Client: The target is large ribosomal subunit protein bL19 from Thermus: MNRGALIKLVESRYVRTDLPEFRPGDTVRVSYKVKEGNRTRIQDFEGIVIRIRRNGFNTTFTVRKVSYGVGVERIFPLHSPLIQKIDIVQRGRARRAKLYFIRNLSDREIRRKLRADRKRIDQDRAAERAAKEEAQKAQEPKASQE

My starting minibinder is: MEILREFIKTFKNGLTLYIVLYDDDGDVYLYVRVTNKNGEIIERPTYKFEDDDDDDDDDDYYWMYNMHFDSYVVMFVDVLEDLDQ

Folding the sequences together gives this model.
Amino acid sequence: MNRGALIKLVESRYVRTDLPEFRPGDTVRVSYKVKEGNRTRIQDFEGIVIRIRRNGFNTTFTVRKVSYGVGVERIFPLHSPLIQKIDIVQRGRARRAKLYFIRNLSDREIRRKLRADRKRIDQDRAAERAAKEEAQKAQEPKASQE
Amino acid sequence: MEILREFIKTFKNGLTLYIVLYDDDGDVYLYVRVTNKNGEIIERPTYKFEDDDDDDDDDDYYWMYNMHFDSYVVMFVDVLEDLDQ
């Protein structure tokens, strides 16, 4: 494919390396910028990742939630500068890459099919504890006693 | 062909950025064109949004199309402003 130099520059500048790794079956909270009139604000969208469509810079992922009894889905461009951050709310273990079937399941059935991924959850918690301990050590005054 | 959204901006160095989100016979595209002050086309890539054949539900993809459009505006304006320096 013959892409021009400008497109390559745009993509190289905006490729996201600051977002966490996640997989279909994980619950994420996407914080993204929206324009309301003349102001920009951050909205959150929290739900289960049901699809990741890998396509280089144009990779997208789909998040599904149920809001007031209605299923709502949004497809996010992964490398969009409009994404402020992505938080991992829960790691889930899925047997498939495409989870469209959960559209027809209750919350209880979804929890059964997307069981907690304890290994990744434990890894996340260990990393969080280590980061907090380092930050607290950096902020604590040096003890005068030994 | 139906233009859904468009954005145009001319920079101090004479570069003109034009971005269009359009529907052509049921297919949705994101078109970008950059021209210099002499009217010569520097770039004009087109991205076609593709369907997922395994998706049984016709979700409203317009939210995604609009977020792509807004993302392109942010990214291309930023890069072209730097080139304007």

Consultant: All the structures and binding effects here come from computation rather than measurement.

Client: The first round is E50D/D55L. The binder's loop residue Glu50 forms a salt bridge and a backbone hydrogen bond with target Arg53, while Asp55 touches target Tyr100 and pairs with Arg103. Keep or toss, binding-wise?

Consultant: Either; predicted binding is about the same, so the starting design remains the parent. Asp50 keeps the salt bridge, and Leu55 rests against target Glu73 and Ile75. New packing may offset the lost charge pair.

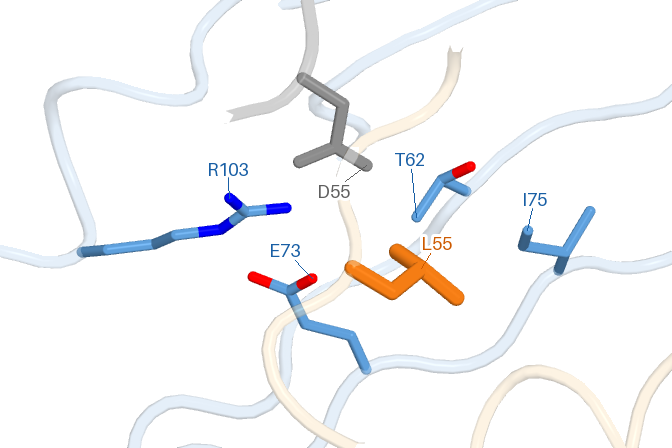
D55L near target Glu73, Ile75 and Arg103, with the old binder overlaid on the new pose, the old side chain gray, the new one orange and target residues blue. These views use one predicted model apiece and draw its polar contacts as dashes; the text goes by what most predictions agree on, which may be fewer bonds.

Client: The binder's loop residue Asp57 lies against target Arg103. If D57E were the only difference from the parent, would binding remain the same?

Consultant: Yes, it is predicted to, and the parent stays. The longer glutamate forms a salt bridge with Arg103 but also approaches target Glu73, so attraction and repulsion may cancel.

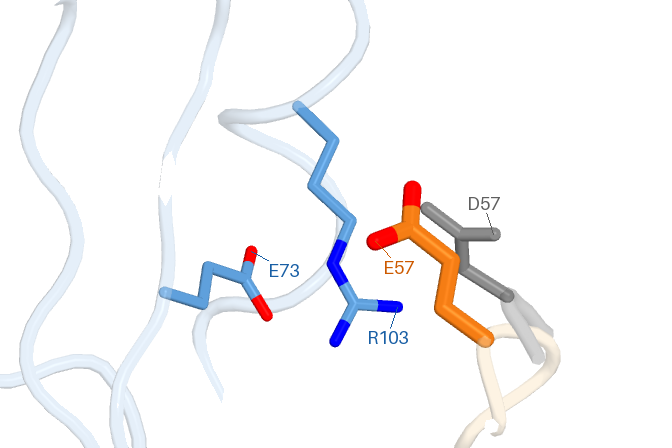
D57E with target Glu73 and Arg103.

Client: Binder Tyr47, on a strand, touches target Asn58. Binder Trp63, on the helix, covers target Tyr32, Arg74, Ile75 and Phe76. Is Y47H/W63Q likely to make the binder stickier?

Consultant: No, likely unchanged, so neither mutation is kept. His47 hydrogen-bonds to Asn58, while Gln63 touches Arg74 and hydrogen-bonds to the Ile75 backbone. These polar contacts may compensate for the missing rings.

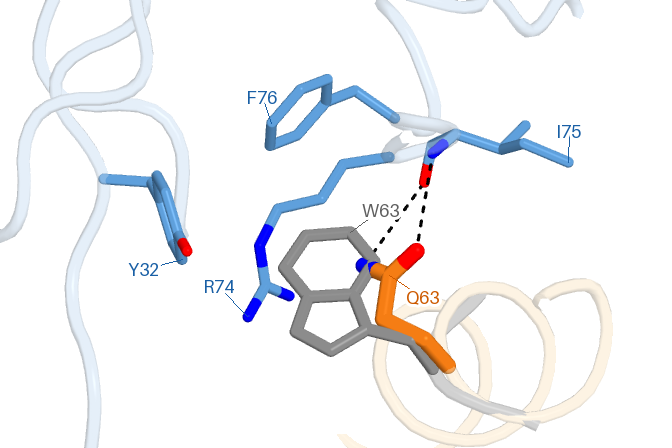
W63Q with target Tyr32, Arg74, Ile75 and Phe76.

Client: W63D/S71M replaces that tryptophan and the binder's helical Ser71, which hydrogen-bonds to target Ser80. Is it worth pursuing?

Consultant: No, it is predicted to bind worse and is dropped. Asp63 retains only a salt bridge to target Arg74. Met71 touches target Pro77, Ser80 and Pro81 but loses the hydrogen bond. Either a short acid beside a greasy patch or the lost bond could be responsible.

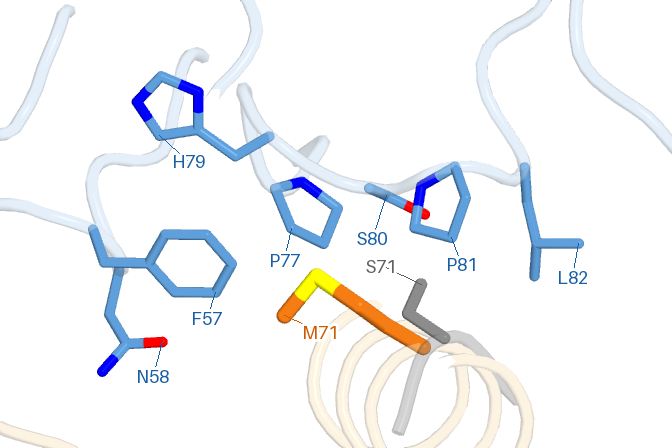
S71M with target Pro77, Ser80 and Pro81.

Client: W63M alone replaces the ring covering that patch. Is it a poorer binder than the parent?

Consultant: No, the prediction is an equivalent binder, and the parent stays. Met63 touches only target Arg74, so the tryptophan's broad contact appears less important than it looks.

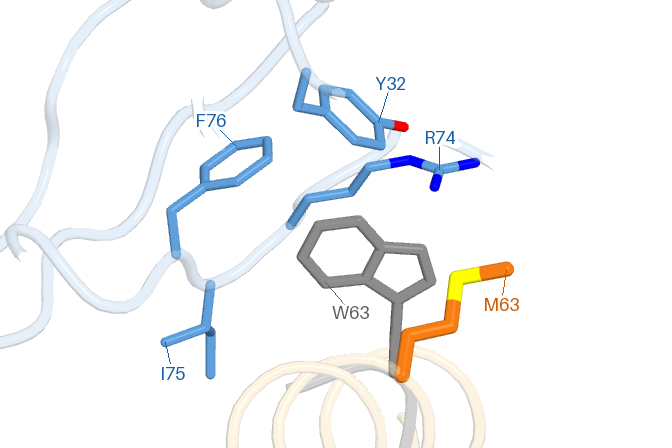
W63M with target Tyr32, Arg74, Ile75 and Phe76.

Client: The binder's helical His68 sits against target Pro77. H68T: keep or toss?

Consultant: Keep; predicted binding improves, making this the new parent. Thr68 only grazes Pro77. Binder Met64 gains contact with target Thr60, while binder Tyr47 eases away from target Asn58. A smaller side chain may let the helix settle better, though the contacts don't establish that.

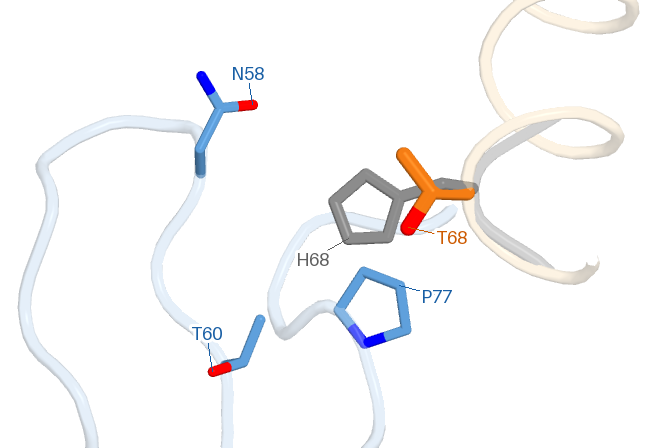
H68T with target Asn58, Thr60 and Pro77.

Client: Binder Tyr47 now just brushes target Ile7 and Asn58. With Y47F, would binding remain the same?

Consultant: Yes, by prediction, so tyrosine stays. Phe47 leans on Ile7, but neither that contact nor the missing hydroxyl seems to matter much.

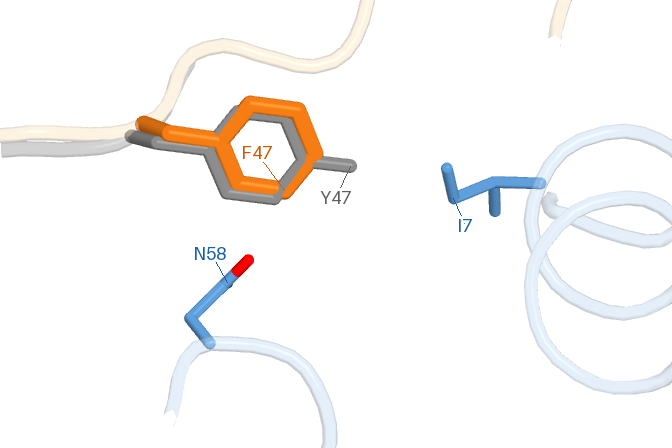
Y47F with target Ile7 and Asn58.

Client: The binder's loop residue Asp52 pairs with target Arg51 and Lys98 and hydrogen-bonds to Tyr100. Binder Trp63 still covers its patch. Is D52W/W63D likely to be stickier?

Consultant: No, likely less sticky, so it is discarded. Trp52 merely grazes target Arg53, and Asp63 again just pairs with target Arg74. Binder Asp53 takes over some of Asp52's bonds, but binder Asp54 loses target Lys98 and Tyr100. Both losses so far include W63D, which makes it suspect without isolating it.

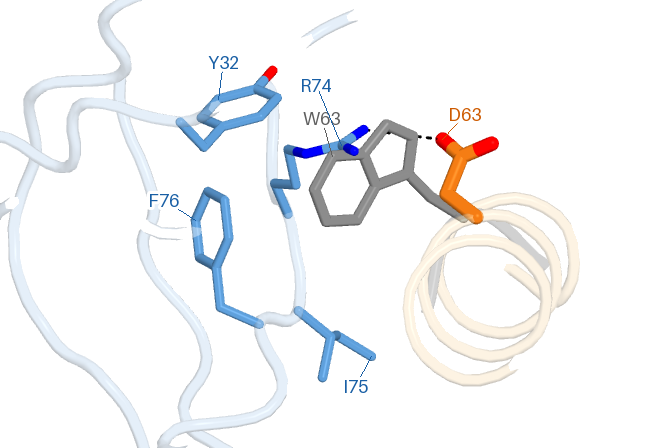
W63D with target Tyr32, Arg74, Ile75 and Phe76.

Client: The binder's loop residue Glu43 hydrogen-bonds to the backbone of target Gly4, Ala5 and Leu6. Its helical Asp60 sits near the like-charged target Glu73. Is E43H/D60N worth pursuing?

Consultant: Not for binding; the prediction is unchanged, as is the parent. His43 swaps those bonds for one to target Arg3's backbone. Asn60 hydrogen-bonds to Glu73 and touches target Ile75. Relieved repulsion may balance a looser hold on the target's N-terminus.

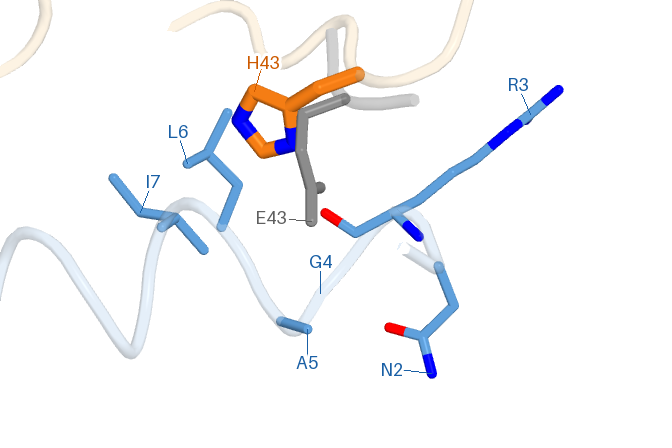
E43H with target Arg3, Gly4, Ala5 and Leu6.

Client: D51V/D60P replaces the same Asp60, plus the binder's loop residue Asp51, whose backbone hydrogen-bonds to target Arg53. Is it a poorer binder?

Consultant: No, it is predicted to be better and becomes the parent. Pro60 nestles against target Glu73 and Ile75. Val51 hardly reaches Arg53, and binder Asp52 switches a salt bridge from target Lys98 to Arg53. Proline removes a repulsion and may steady the start of the helix, but neither mutation can take sole credit.

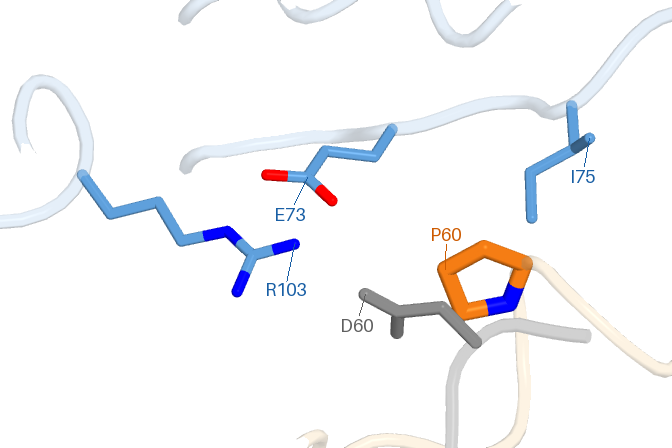
D60P with target Glu73, Ile75 and Arg103.

Client: On the binder's helix, Val74 touches target Pro81 and Leu80 touches target Leu6. V74A/L80I: keep or toss?

Consultant: Either; predicted binding is unaffected, so the parent stays. Ala74 loses Pro81, Ile80 only skims Leu6, and binder Phe76 loses target Ile7. These contacts are probably peripheral.

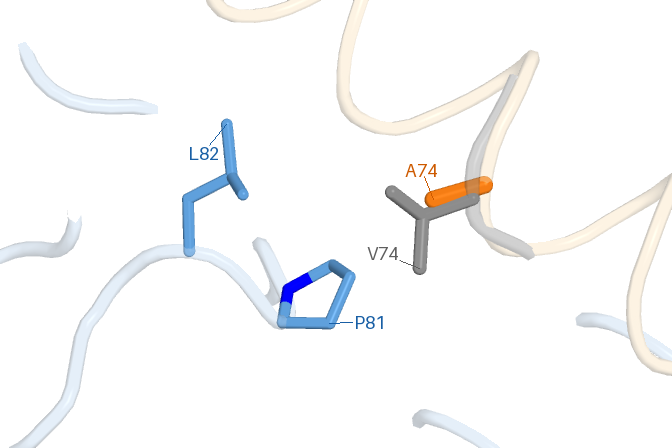
V74A with target Pro81 and Leu82.

Client: V74M/F76L changes that valine and the binder's helical Phe76, which lies on target Leu6, Ile7 and Val10. Would binding remain the same?

Consultant: Yes, it is expected to, and neither is kept. Met74 reaches target Pro81 and Leu82, while Leu76 holds Leu6 and Val10. This nonpolar surface seems to accept different hydrophobic shapes.

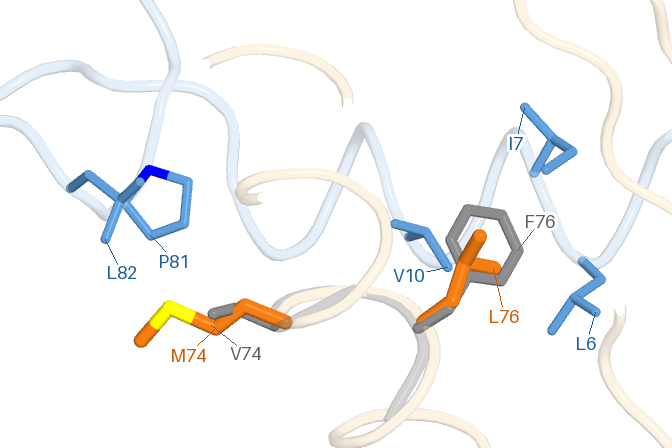
V74M/F76L with target Leu6, Ile7, Val10, Pro81 and Leu82.

Client: Binder Glu43 still holds the target's N-terminal backbone. The binder's helical Asp78 pairs with target Arg13 and hydrogen-bonds to Tyr14. Is E43H/D78E likely to be stickier?

Consultant: No, likely less sticky, so it is dropped. His43 again bonds to target Arg3's backbone. Glu78 keeps Tyr14 but loses Arg13, perhaps because it is too long to align with both. That loss is a plausible cause, although D60N may have masked a cost of E43H earlier.

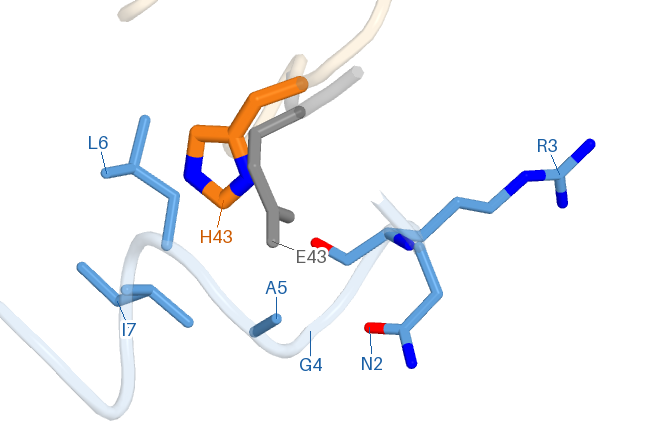
E43H with target residues Asn2 through Ile7.

Client: E43D shortens the binder acid that bonds to target Gly4, Ala5 and Leu6. Is it worth pursuing?

Consultant: Not for predicted binding, which is unchanged; glutamate stays. Asp43 bonds to the backbone of target Gly4, Leu6 and Ile7. Either acid can apparently cap the exposed NH groups where that target helix begins.

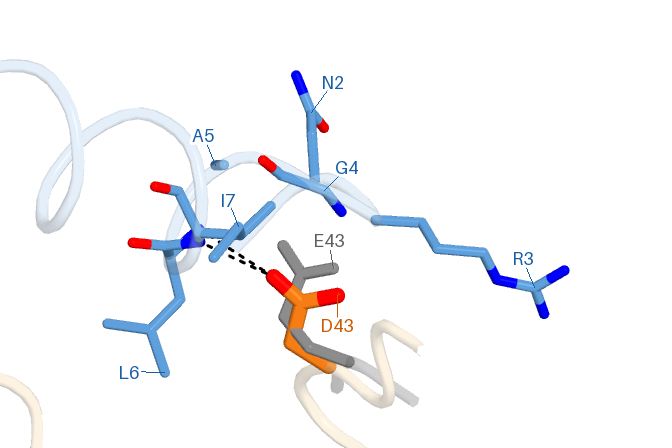
E43D with target Gly4, Ala5, Leu6 and Ile7.

Client: Binder Leu83, near the helix's end, makes only glancing contact with target Leu6. Is L83I a poorer binder?

Consultant: No, it is modelled as equivalent and isn't adopted. Ile83 just brushes target Met1 and Leu6, probably too lightly for its shape to matter.

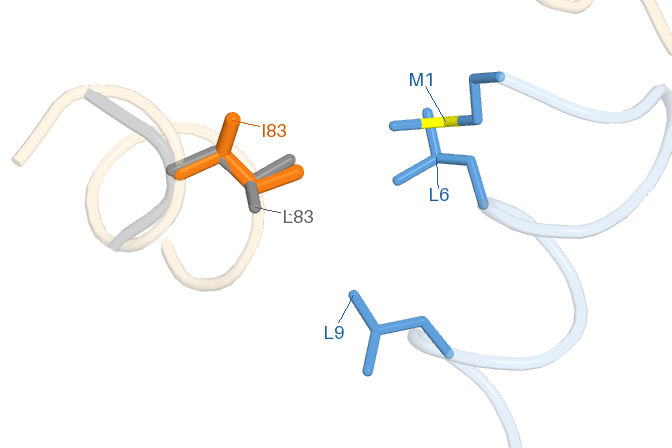
L83I with target Met1, Leu6 and Leu9.

Client: Binder Pro60 rests on target Glu73 and Ile75, and binder Trp63 covers the neighboring patch. P60A/W63E: keep or toss?

Consultant: Either; predicted binding holds level, and the parent stays. Ala60 keeps Ile75, and Glu63 pairs with target Arg74. So proline seems dispensable, and negative charge at 63 can be tolerated. Glutamate's extra reach might suit the site better than aspartate, but the accompanying mutations differ.

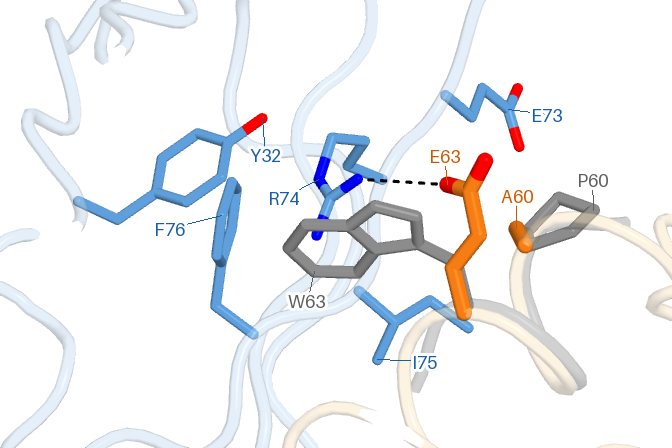
P60A/W63E with target Tyr32, Glu73, Arg74, Ile75 and Phe76.

Client: The binder's helical Tyr61 leans on target Ile75. With Y61I, would binding remain the same?

Consultant: Yes, it is computed to, so tyrosine stays. Ile61 scarcely reaches Ile75, but binder Pro60, Trp63 and Met64 probably cover it well enough.

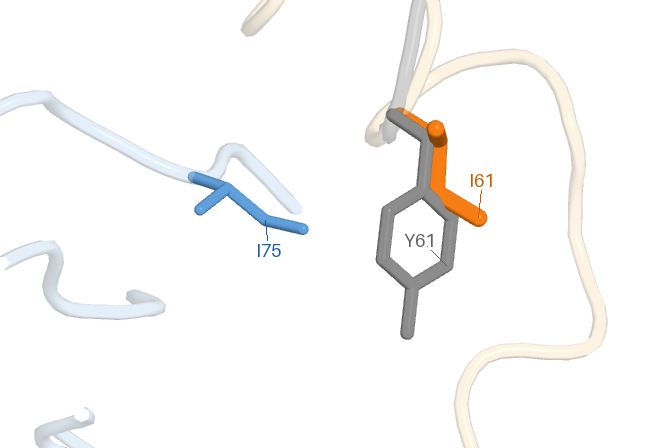
Y61I with target Ile75.

Client: W63M/Y72K replaces the tryptophan on its patch and the binder's helical Tyr72, which hydrogen-bonds to target Asn58. Is it likely to be stickier?

Consultant: No, likely unchanged, so neither is kept. Met63 touches only target Arg74, and Lys72 barely reaches target Phe57 and Asn58. Binder Met67 picks up target Tyr32, perhaps filling in for the ring, and the lost hydrogen bond appears expendable.

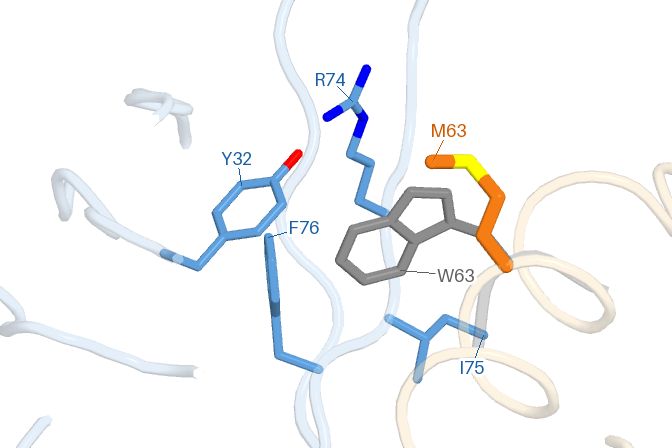
W63M with target Tyr32, Arg74, Ile75 and Phe76.

Client: Which design is best overall?

Consultant: The one carrying D51V, D60P and H68T, which is predicted to bind better than the start, with a confidently modelled interface: MEILREFIKTFKNGLTLYIVLYDDDGDVYLYVRVTNKNGEIIERPTYKFEVDDDDDDDDPYYWMYNMTFDSYVVMFVDVLEDLDQ

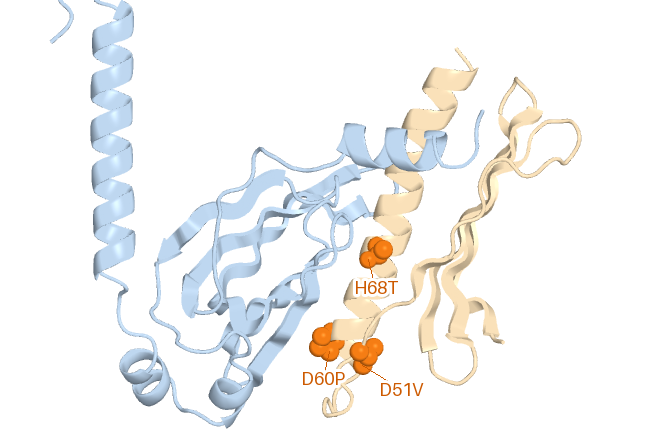
The final complex, with the target pale blue, the binder pale orange and side chains that differ from the start shown as orange spheres.

Client: What does this target want from a binder?

Consultant: The predictions favor a hydrophobic helix face flanked by acids. Binder Met64 and Met67 cover target Ile75, Phe76 and Pro77, while Met75, Phe76 and Val79 cover the target's N-terminal helix. Of those five, only 76 is varied, so the others' importance is inferred from contacts.

They also favor a small residue such as threonine at binder position 68, and an uncharged one at 60, beside target Glu73, with Val51/Pro60 the favored pairing. Keep an acid at 43 for the target's backbone, Ser71 for target Ser80, and Asp78 and Asp82 for target Arg13. Loop acids at 52 and 55 complement target Arg53 and Arg103.

Binder positions 47, 61, 72, 74, 80 and 83 look forgiving, and 63 accepts methionine, glutamine or glutamate. Avoid W63D combined with S71M or D52W, and E43H combined with D78E. Each pair lowers predicted binding, though no single mutation is proven responsible.